Biochemist: What is the target, and where does the binder sit?

Structural biologist: It is a DUF523 domain-containing protein from Enterobacterales. A 70-residue minibinder with three helices lies against a mostly helical patch bordered by loops. Every structure and binding effect we discuss is predicted by computation rather than measured.

Biochemist: The target sequence is: MKDKILVSACLMGFQVRYNGSHKAQLANALSRWQSEGRLVTHCPELAAGLPIPRLPAEILDAQGADVMRNRAQIVESDGQDVTAHYQLAAWQALKAAQEEGCTAALLTDGSPTCGSQFIYDGTFKGQRKPGAGVAAALLREYGITVFSEQQLPQLLAWMKQRESDDDSM

The starting binder, our current lead, is: HPPRRISDDEIARHVARRMRQRPQRRRLVREFRRRYLARGYSLADIDENIEDSEDDEPLIRVIILVFLNQ

Backbone model:
């Protein structure tokens, strides 16, 4: 069975807007993997039934792993507690990855769901901190390797190494 | 720790435990109704008092049927 990649839906949308550059390399890789049947496209927030449009949300003074352990909150910019909806989104992302046999994920960075290198700090002032959102943290806990869109070279290298290992069998 | 598959029941119980606050339950049920109608299911399949229930089991069933059985 070939390795599959869980991909956030907004990254799939970016590929139609690219024209030459390293962003074109991302679009080319996504197209190739899609033609090979290796992509599982997922939008965690839509899968959890969050409204559209929705207010921005940030994790309050904590990390996605803390949220998944019920030690922290996610709030919308109007102060509404949306923690449970985002927890459901994280669980649905894990369920989709496991059901489809995904070994890796390629997620948009910065969101309280998918952020894998950074998240916002809960002040709603555009301040970033190192950390992970609820889905990225949960996927990692269950052994799925998570990459952001800034880590395309690392994902490409990771995929090539796994293909070489499989061919030696 | 080798990863294990998470079951629908485990997921639904985690989420339902967090959603004991009535505003969160009302939002989930409202979004559930919208998705249910969009999929063509009859409202007769829904427990009418789920928003006000003190028992988590009706909410657990909704989460499984609507959000996890996709």
């Amino acid at each position: 069975m070939k390795d599959k990649i869980l991909v956030s839906a907004c990254l799939m949308g970016f590929q139609v807007r690219y024209n030459g550059s390293h962003k074109a390399q991302l679009a080319n890789a996504l197209s190739r993997w899609q033609s090979e049947g290796r992509l599982v496209t997922h939008c965690p927030e839509l899968a959890a039934g969050l409204p559209i449009p929705r207010l921005p949300a940030e994790i309050l003074d904590a990390q996605g792993a803390d949220v998944m352990r019920n030690r922290a909150q996610i709030v919308e910019s109007d102060g509404q507690d949306v923690t449970a909806h985002y927890q459901l989104a994280a669980w649905q992302a894990l369920k989709a990855a496991q059901e489809e046999g995904c070994t890796a994920a390629l997620l948009t960075d910065g969101s309280p769901t998918c952020g894998s290198q950074f998240i916002y700090d809960g002040t709603f002032k555009g301040q970033r901190k190192p950390g992970a959102g609820v889905a990225a943290a949960l996927l990692r806990e269950y052994g799925i390797t998570v990459f952001s869109e800034q880590q395309l070279p690392q994902l490409l290298a990771w995929m090539k190494q796994r293909e070489s290992d499989d061919d030696s069998m | 720790h080798p990863p294990r598959r998470i079951s629908d029941d485990e997921i639904a119980r985690h989420v339902a435990r967090r959603m004991r606050q009535r505003p969160q339950r009302r939002r989930l049920v409202r979004e559930f109704r919208r998705r249910y109608l969009a999929r063509g299911y009859s409202l007769a399949d829904i427990d009418e008092n789920i928003e006000d229930s003190e028992d988590d089991e009706p909410l657990i069933r909704v989460i499984i049927l609507v959000f996890l059985n996709q």

What holds them together?

Structural biologist: The binder's opening loop meets target W91, Q98 and Y142. Its first helix follows the target helix carrying A84, L88, W91 and K95. Its second reaches target A47, E76, Q80 and H85, and its third ends against target L88, Q92 and K95.

Biochemist: Assume the first trial introduces R5H/V15Y into the binder. Is binding predicted to drop?

Structural biologist: Yes, it is predicted to drop. R5 hydrogen-bonds to the backbone of target Q98, and V15, in the first helix, rests on target L88. The variant has no reliable placement, so its contacts are unknown and neither swap can be singled out.

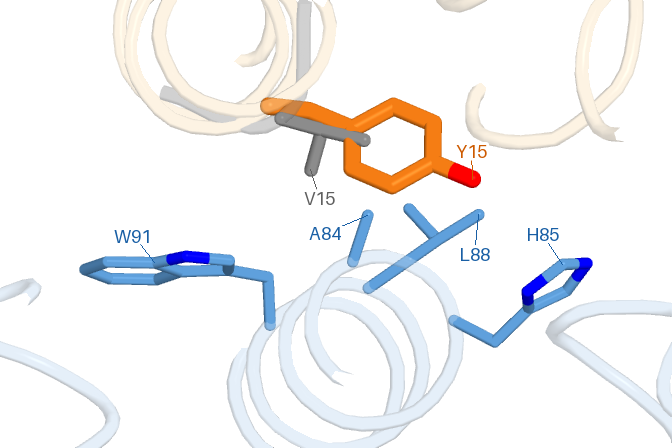
V15Y beside target A84, H85, L88 and W91, with the old side chain gray, the new one orange and target residues blue. Dashes in these pictures mark polar contacts in a single prediction; the description keeps to bonds found in a majority of the models.

Biochemist: Is R4Q/L28T/Q70T predicted to improve on the current lead?

Structural biologist: No, a step backward. Binder R4 bonds through its backbone to target Q98, while the other two residues only graze the target. No dependable arrangement emerges for the variant, and those old contacts don't explain why.

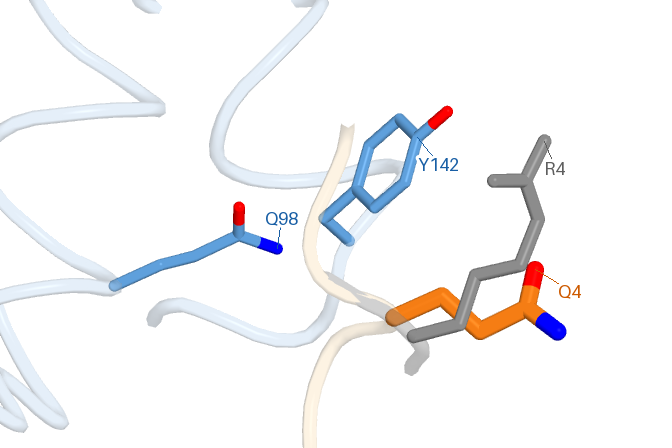
R4Q beside target Q98 and Y142.

Biochemist: True or false: L68Q/Q70R is predicted to bind less tightly than the current lead.

Structural biologist: True, less tightly, and its position is uncertain. L68, in the third helix, lies against target K95 and makes a backbone hydrogen bond to it. Polar glutamine may suit lysine's hydrocarbon stem poorly, though the new terminal arginine could also matter.

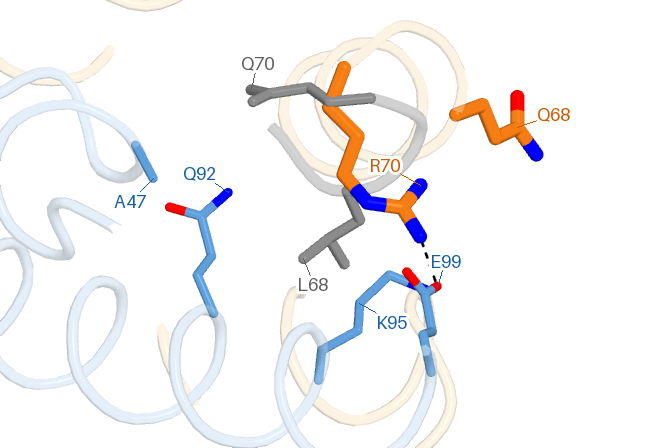
L68Q/Q70R near target A47, Q92, K95 and E99.

Biochemist: Give a verdict on D9R/M19Y/E31R: tighter, looser or the same?

Structural biologist: About the same, as modelled. Binder position 9 has no lasting contact either way. Y19 keeps methionine's contact with target A84 but loses H85, while R31 trades packing on target G49 for a hydrogen bond to H85. Other contacts disappear, including binder R27's salt bridge to target E76, so gains and losses may cancel.

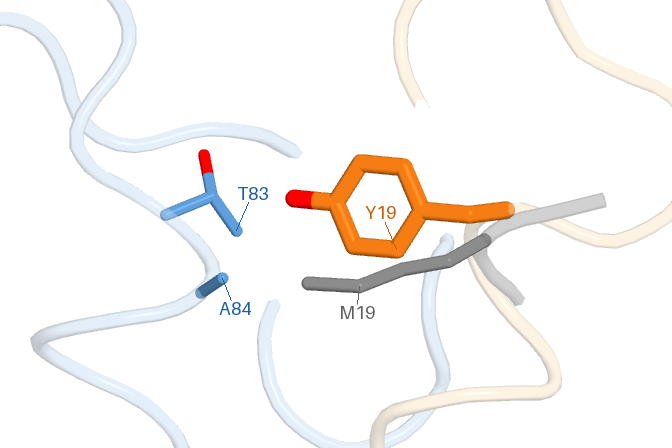
M19Y beside target T83 and A84, with the old binder overlaid on the new pose.

Biochemist: Would replacing the current lead with the Q70N variant improve predicted binding?

Structural biologist: No, it's a lateral change. The binder's terminal glutamine only brushes target A47 and Q92, and the shorter asparagine makes no persistent contact. Binder R5 also loses its hydrogen bond to target Q98, apparently at little cost.

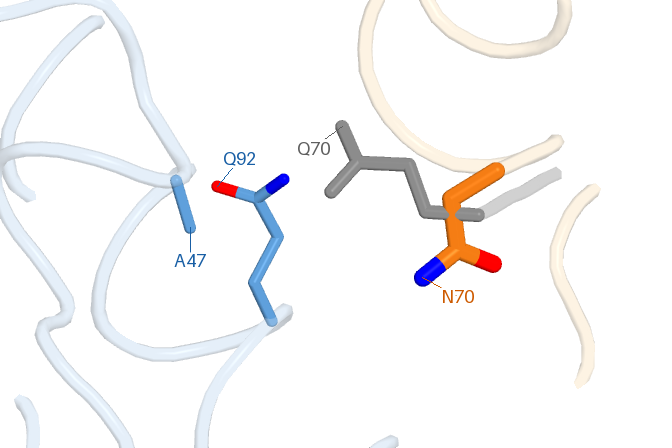
Q70N near target A47 and Q92.

Biochemist: Suppose R5H/H14Y/R35F goes in. Is binding expected to fall?

Structural biologist: Yes, it is expected to fall. Binder R5 and R35 hydrogen-bond to the target backbone at Q98 and A47, and binder H14 leans on target W91. Phenylalanine's side chain cannot make such a bond, but with three swaps and no trustworthy placement, the cause stays open.

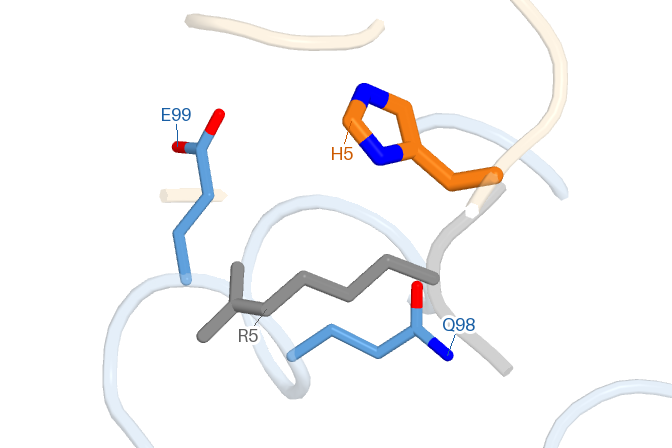
R5H near target Q98 and E99, with the variant overlaid on the earlier pose.

Biochemist: Does R27P/L28E count as a predicted improvement?

Structural biologist: No, a step backward, with no settled binding position. R27, in the second helix, forms a salt bridge with target E76, hydrogen-bonds to Q80 and lies against H85, which binder L28 just grazes. Proline removes the charged side chain and may distort the helix, although it isn't tested alone.

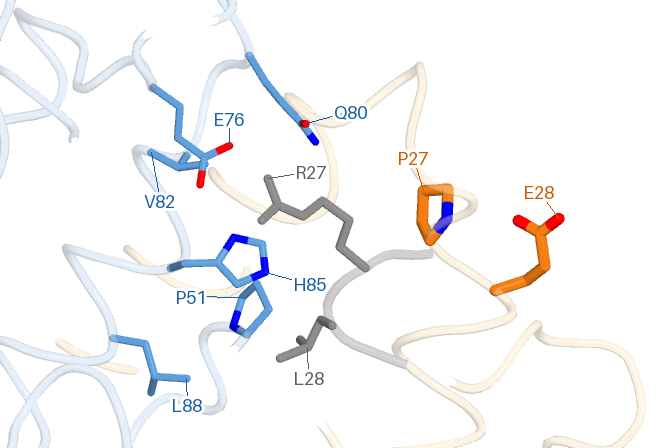
R27P/L28E near target E76, Q80 and H85, with the variant overlaid on the earlier pose.

Biochemist: True or false: L28D weakens predicted binding.

Structural biologist: False; it is roughly equal. Leucine hardly reaches target H85, and aspartate finds no steady partner. Binder R27 lets go of target E76 and H85, and binder E31 of target G49, suggesting these contacts are dispensable here.

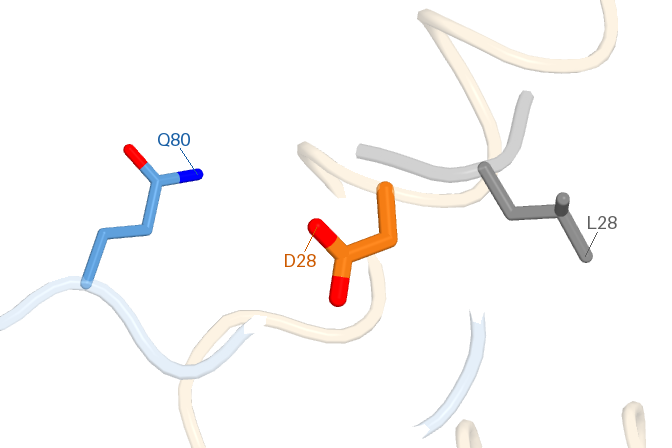
L28D near target Q80, with the old binder overlaid on the new pose.

Biochemist: Your verdict on R35L: tighter, looser or unchanged?

Structural biologist: Essentially unchanged, in the prediction. Leucine gives up the hydrogen bond to target A47 and only skims G49. Binder M19 and R27 lose contacts too, but binder F32 settles onto target H85 and L88, which may compensate.

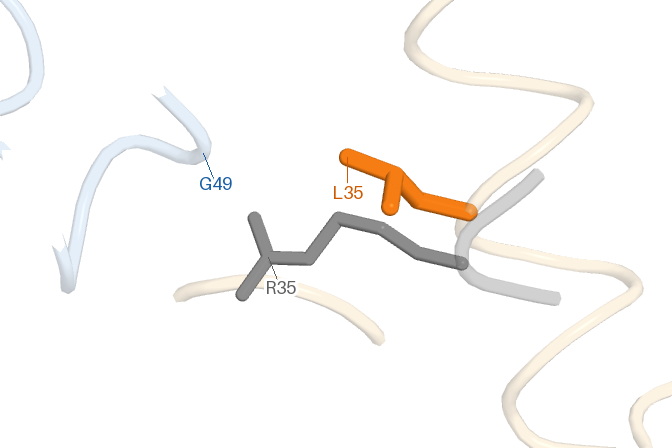
R35L near target G49, with the old binder overlaid on the new pose.

Biochemist: Would moving to R4M/D8G/F67L give us a better binder?

Structural biologist: No, a predicted setback, and the variant cannot be placed with confidence. Glycine removes D8's salt bridge to target K95, and leucine replaces the ring lying on target A48 and L88. Either could hurt. R4 bonds to target Q98 through its backbone, so that swap is harder to read.

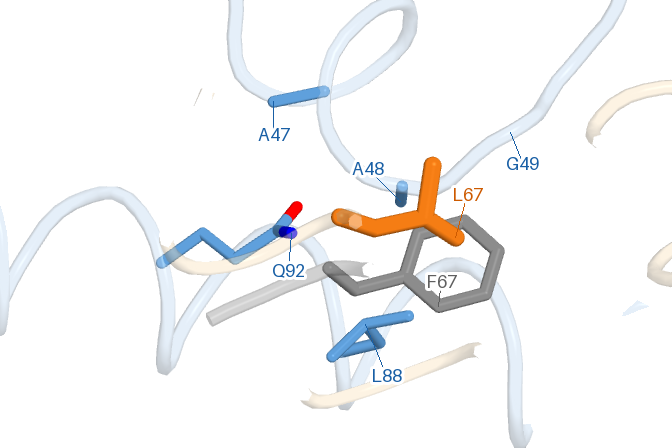
F67L among target A47, A48, G49, L88 and Q92.

Biochemist: Assume Q24S/R35E is introduced. Does predicted binding drop?

Structural biologist: Yes, it drops, leaving no clear docking. Binder Q24 and R35 hydrogen-bond to the target backbone at D81 and A47. Serine may be too short, and glutamate cannot donate to a carbonyl. Since R35L is tolerated, losing that arginine's bond is unlikely to be the whole explanation.

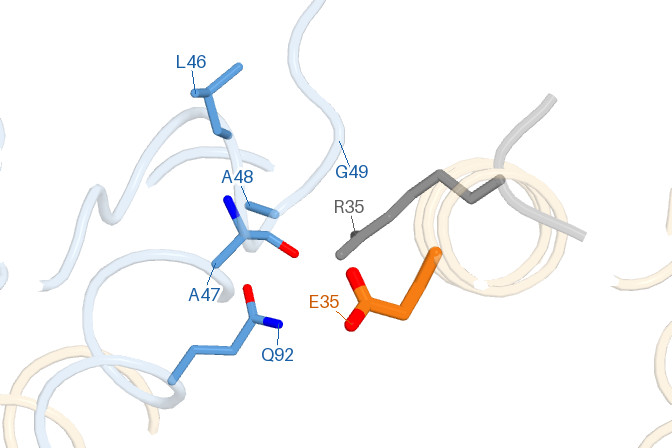
R35E near target A47, A48 and G49, with the variant overlaid on the earlier pose.

Biochemist: Is M19H alone predicted to be an improvement?

Structural biologist: No, a step backward. M19, in the first helix, rests against target A84 and H85, and the variant finds no convincing fit. Histidine may be too polar there. A ring as such seems acceptable, given the tyrosine in D9R/M19Y/E31R.

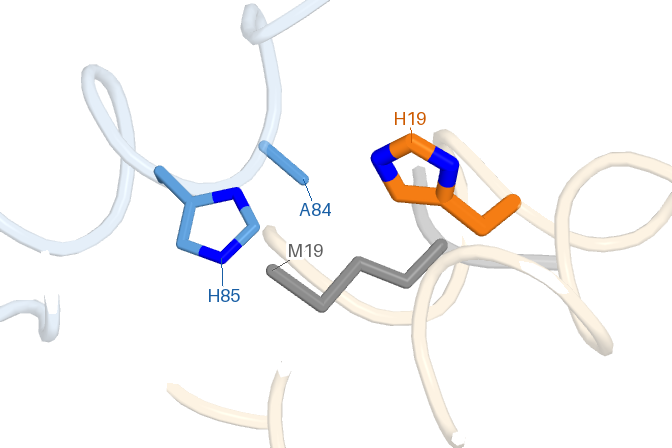
M19H beside target A84 and H85.

Biochemist: True or false: L68Y is expected to bind less tightly than the current lead.

Structural biologist: True, less tightly. Leucine sits against target K95, whereas the tyrosine variant has no reliable placement. Together with the trial containing L68Q, this hints that polar groups are unwelcome here, though shape could also matter. The starting design remains the current lead.

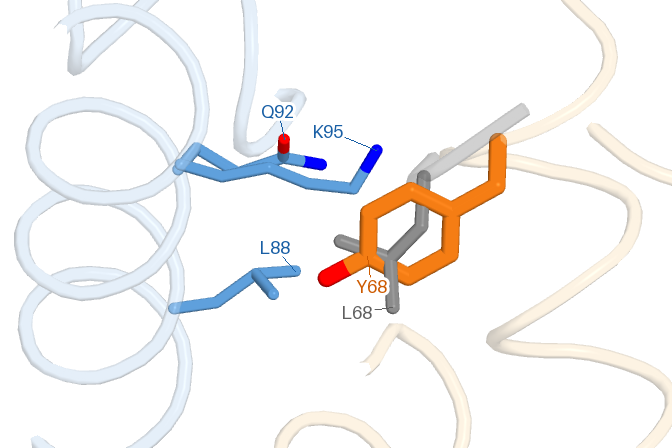
L68Y beside target L88, Q92 and K95.

Biochemist: Tighter, looser or the same for H14R/V15M?

Structural biologist: Much tighter, by prediction, and it becomes the current lead. R14 keeps histidine's contact with target W91. Where valine reaches only target L88, the longer, flexible M15 spreads across A84, Q87, L88 and W91.

The binder also shifts: its I6 gains target Y142, and its R18 and Q21 hydrogen-bond to target M68 and N70 respectively, while a few other contacts lapse. Fuller hydrophobic packing by methionine is a plausible reason, but the swaps come together and share the credit.

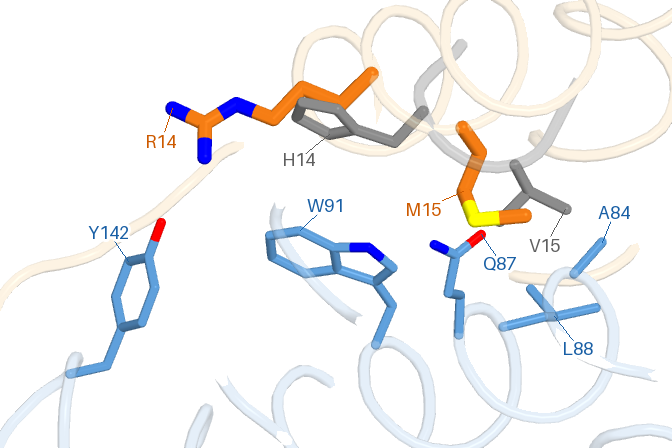
H14R/V15M against target A84, Q87, L88, W91 and Y142.

Biochemist: Would adding R5A/M15F/L28V to that design improve it?

Structural biologist: No, a large predicted setback. The smaller A5 and V28 scarcely reach their target partners, Q98 and A84. F15 keeps target A84, Q87 and L88 but loses W91, and hydrogen bonds to target N70 and Q73 vanish. A rigid ring may follow this surface less well than methionine, consistent with the V15Y trial, though neither trial isolates it.

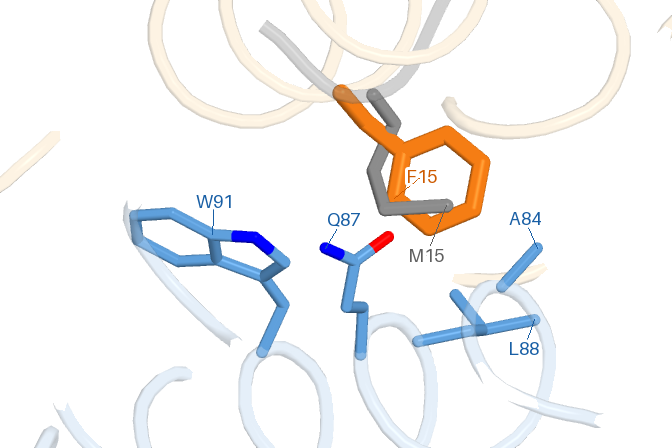
M15F against target A84, Q87, L88 and W91.

Biochemist: Suppose the current lead takes I6V/R14L. Is binding predicted to weaken?

Structural biologist: Yes, it is. V6 retains target W91 and Y142 and adds a backbone bond to Q98, but L14 nearly loses arginine's contact with target W91. The bond from binder Q21 to target N70 also goes. Leucine may lack the reach, though the valine could contribute.

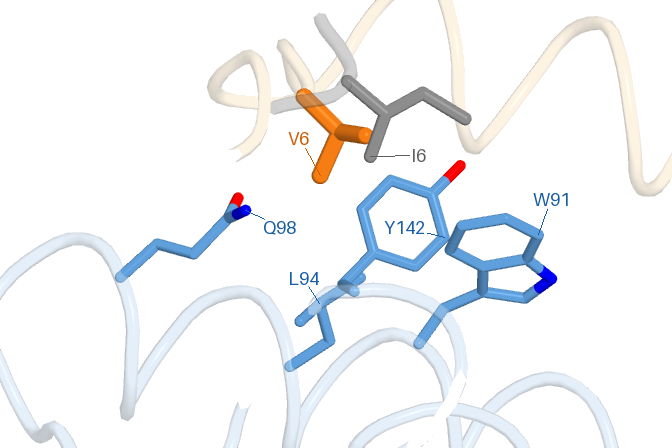
I6V beside target W91, L94, Q98 and Y142.

Biochemist: Is I6L/D8E/N69D expected to improve on the current lead?

Structural biologist: No, a long step backward, with no credible docking. Binder I6 nestles against target W91 and Y142, while binder D8 forms a salt bridge with target K95, which binder N69 only brushes. These swaps look mild, yet altered branching, reach or charge might upset that region.

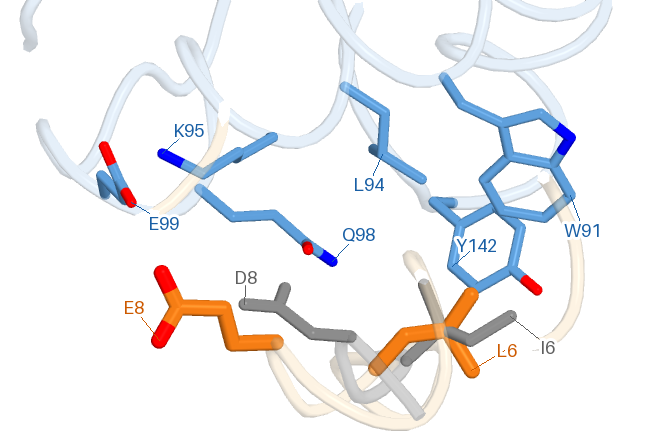
I6L/D8E near target W91, K95, Q98 and Y142.

Biochemist: True or false: R14M loosens predicted binding.

Structural biologist: False; it is predicted to bind more tightly, and the swap is carried forward. Both side chains lie on target W91, but methionine is uncharged and, unlike leucine, unbranched, which may suit the indole ring. Binder R22 and R39 gain hydrogen bonds to target T83 and L46, and binder L68 moves from target K95 to L88. Binder Q21 and L28 lose their contacts with target N70 and A84.

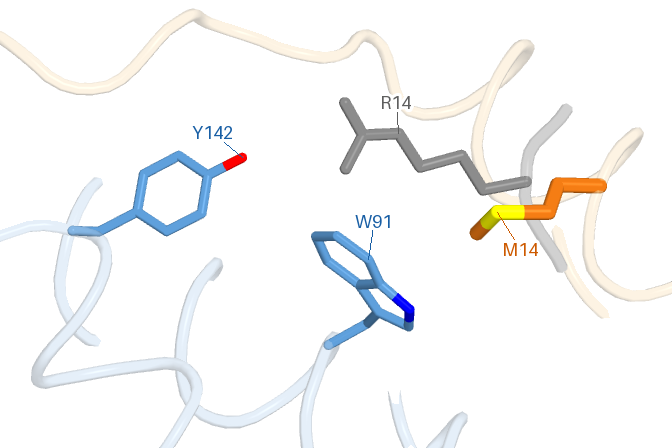
R14M beside target W91 and Y142.

Biochemist: And the verdict on R18F/Q24N/L68F: tighter, looser or the same?

Structural biologist: Tighter, as computed, so all three swaps are kept. F18 exchanges arginine's bond to target M68 for packing along target R69 and N70, with a backbone bond to the latter. N24 preserves the bond to target D81's backbone. F68 extends from leucine's contact with target L88 to cover W91, Q92 and K95 as well.

A ring without tyrosine's hydroxyl may suit that patch, but L68Y has a different background, and no swap here is isolated.

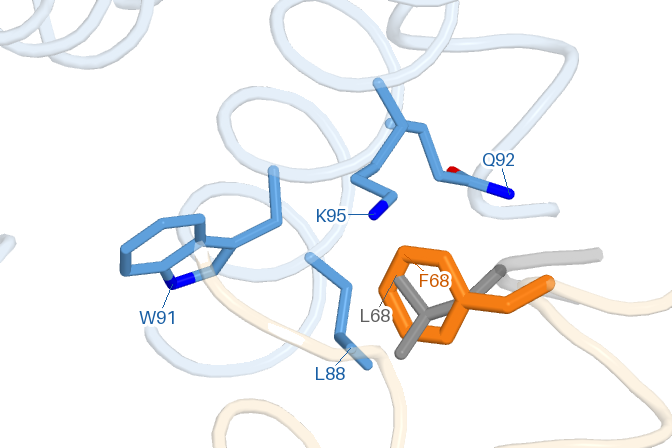
L68F against target L88, W91, Q92 and K95.

Biochemist: Which design comes out best overall?

Structural biologist: The one carrying H14M/V15M/R18F/Q24N/L68F. It is predicted to bind far better than the start, with a confidently modelled interface.

Its sequence is: HPPRRISDDEIARMMARFMRQRPNRRRLVREFRRRYLARGYSLADIDENIEDSEDDEPLIRVIILVFFNQ

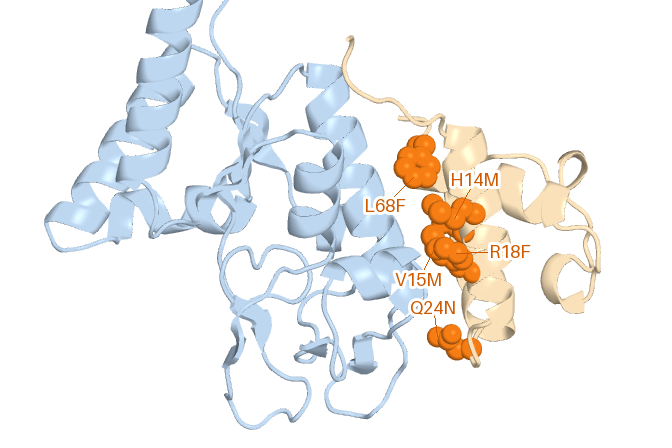
The whole final complex, with the target pale blue, the binder pale orange and side chains differing from the start as orange spheres.

Biochemist: So what does this target want from a binder?

Structural biologist: The predictions favor hydrophobic coverage around target L88 and W91. Binder I6, I11, M14 and F68 gather on the tryptophan, and binder M15, F32, F67 and F68 on the leucine. They favor flexible methionines at binder positions 14 and 15 and phenylalanines at 18 and 68, although only M14 is supported by a single swap. Polar contacts line the rim: binder R4, D8 and R22 form salt bridges with target E141, K95 and D81 respectively.

Binder positions 28, 35 and 70 tolerate some change in the starting design, without predicted gain. The predictions argue against histidine at 19 and tyrosine at 68. More tentatively, because those swaps come in groups, they disfavor rings at 15, leucine at 14, proline in the second helix, and disturbing binder I6, D8 or F67.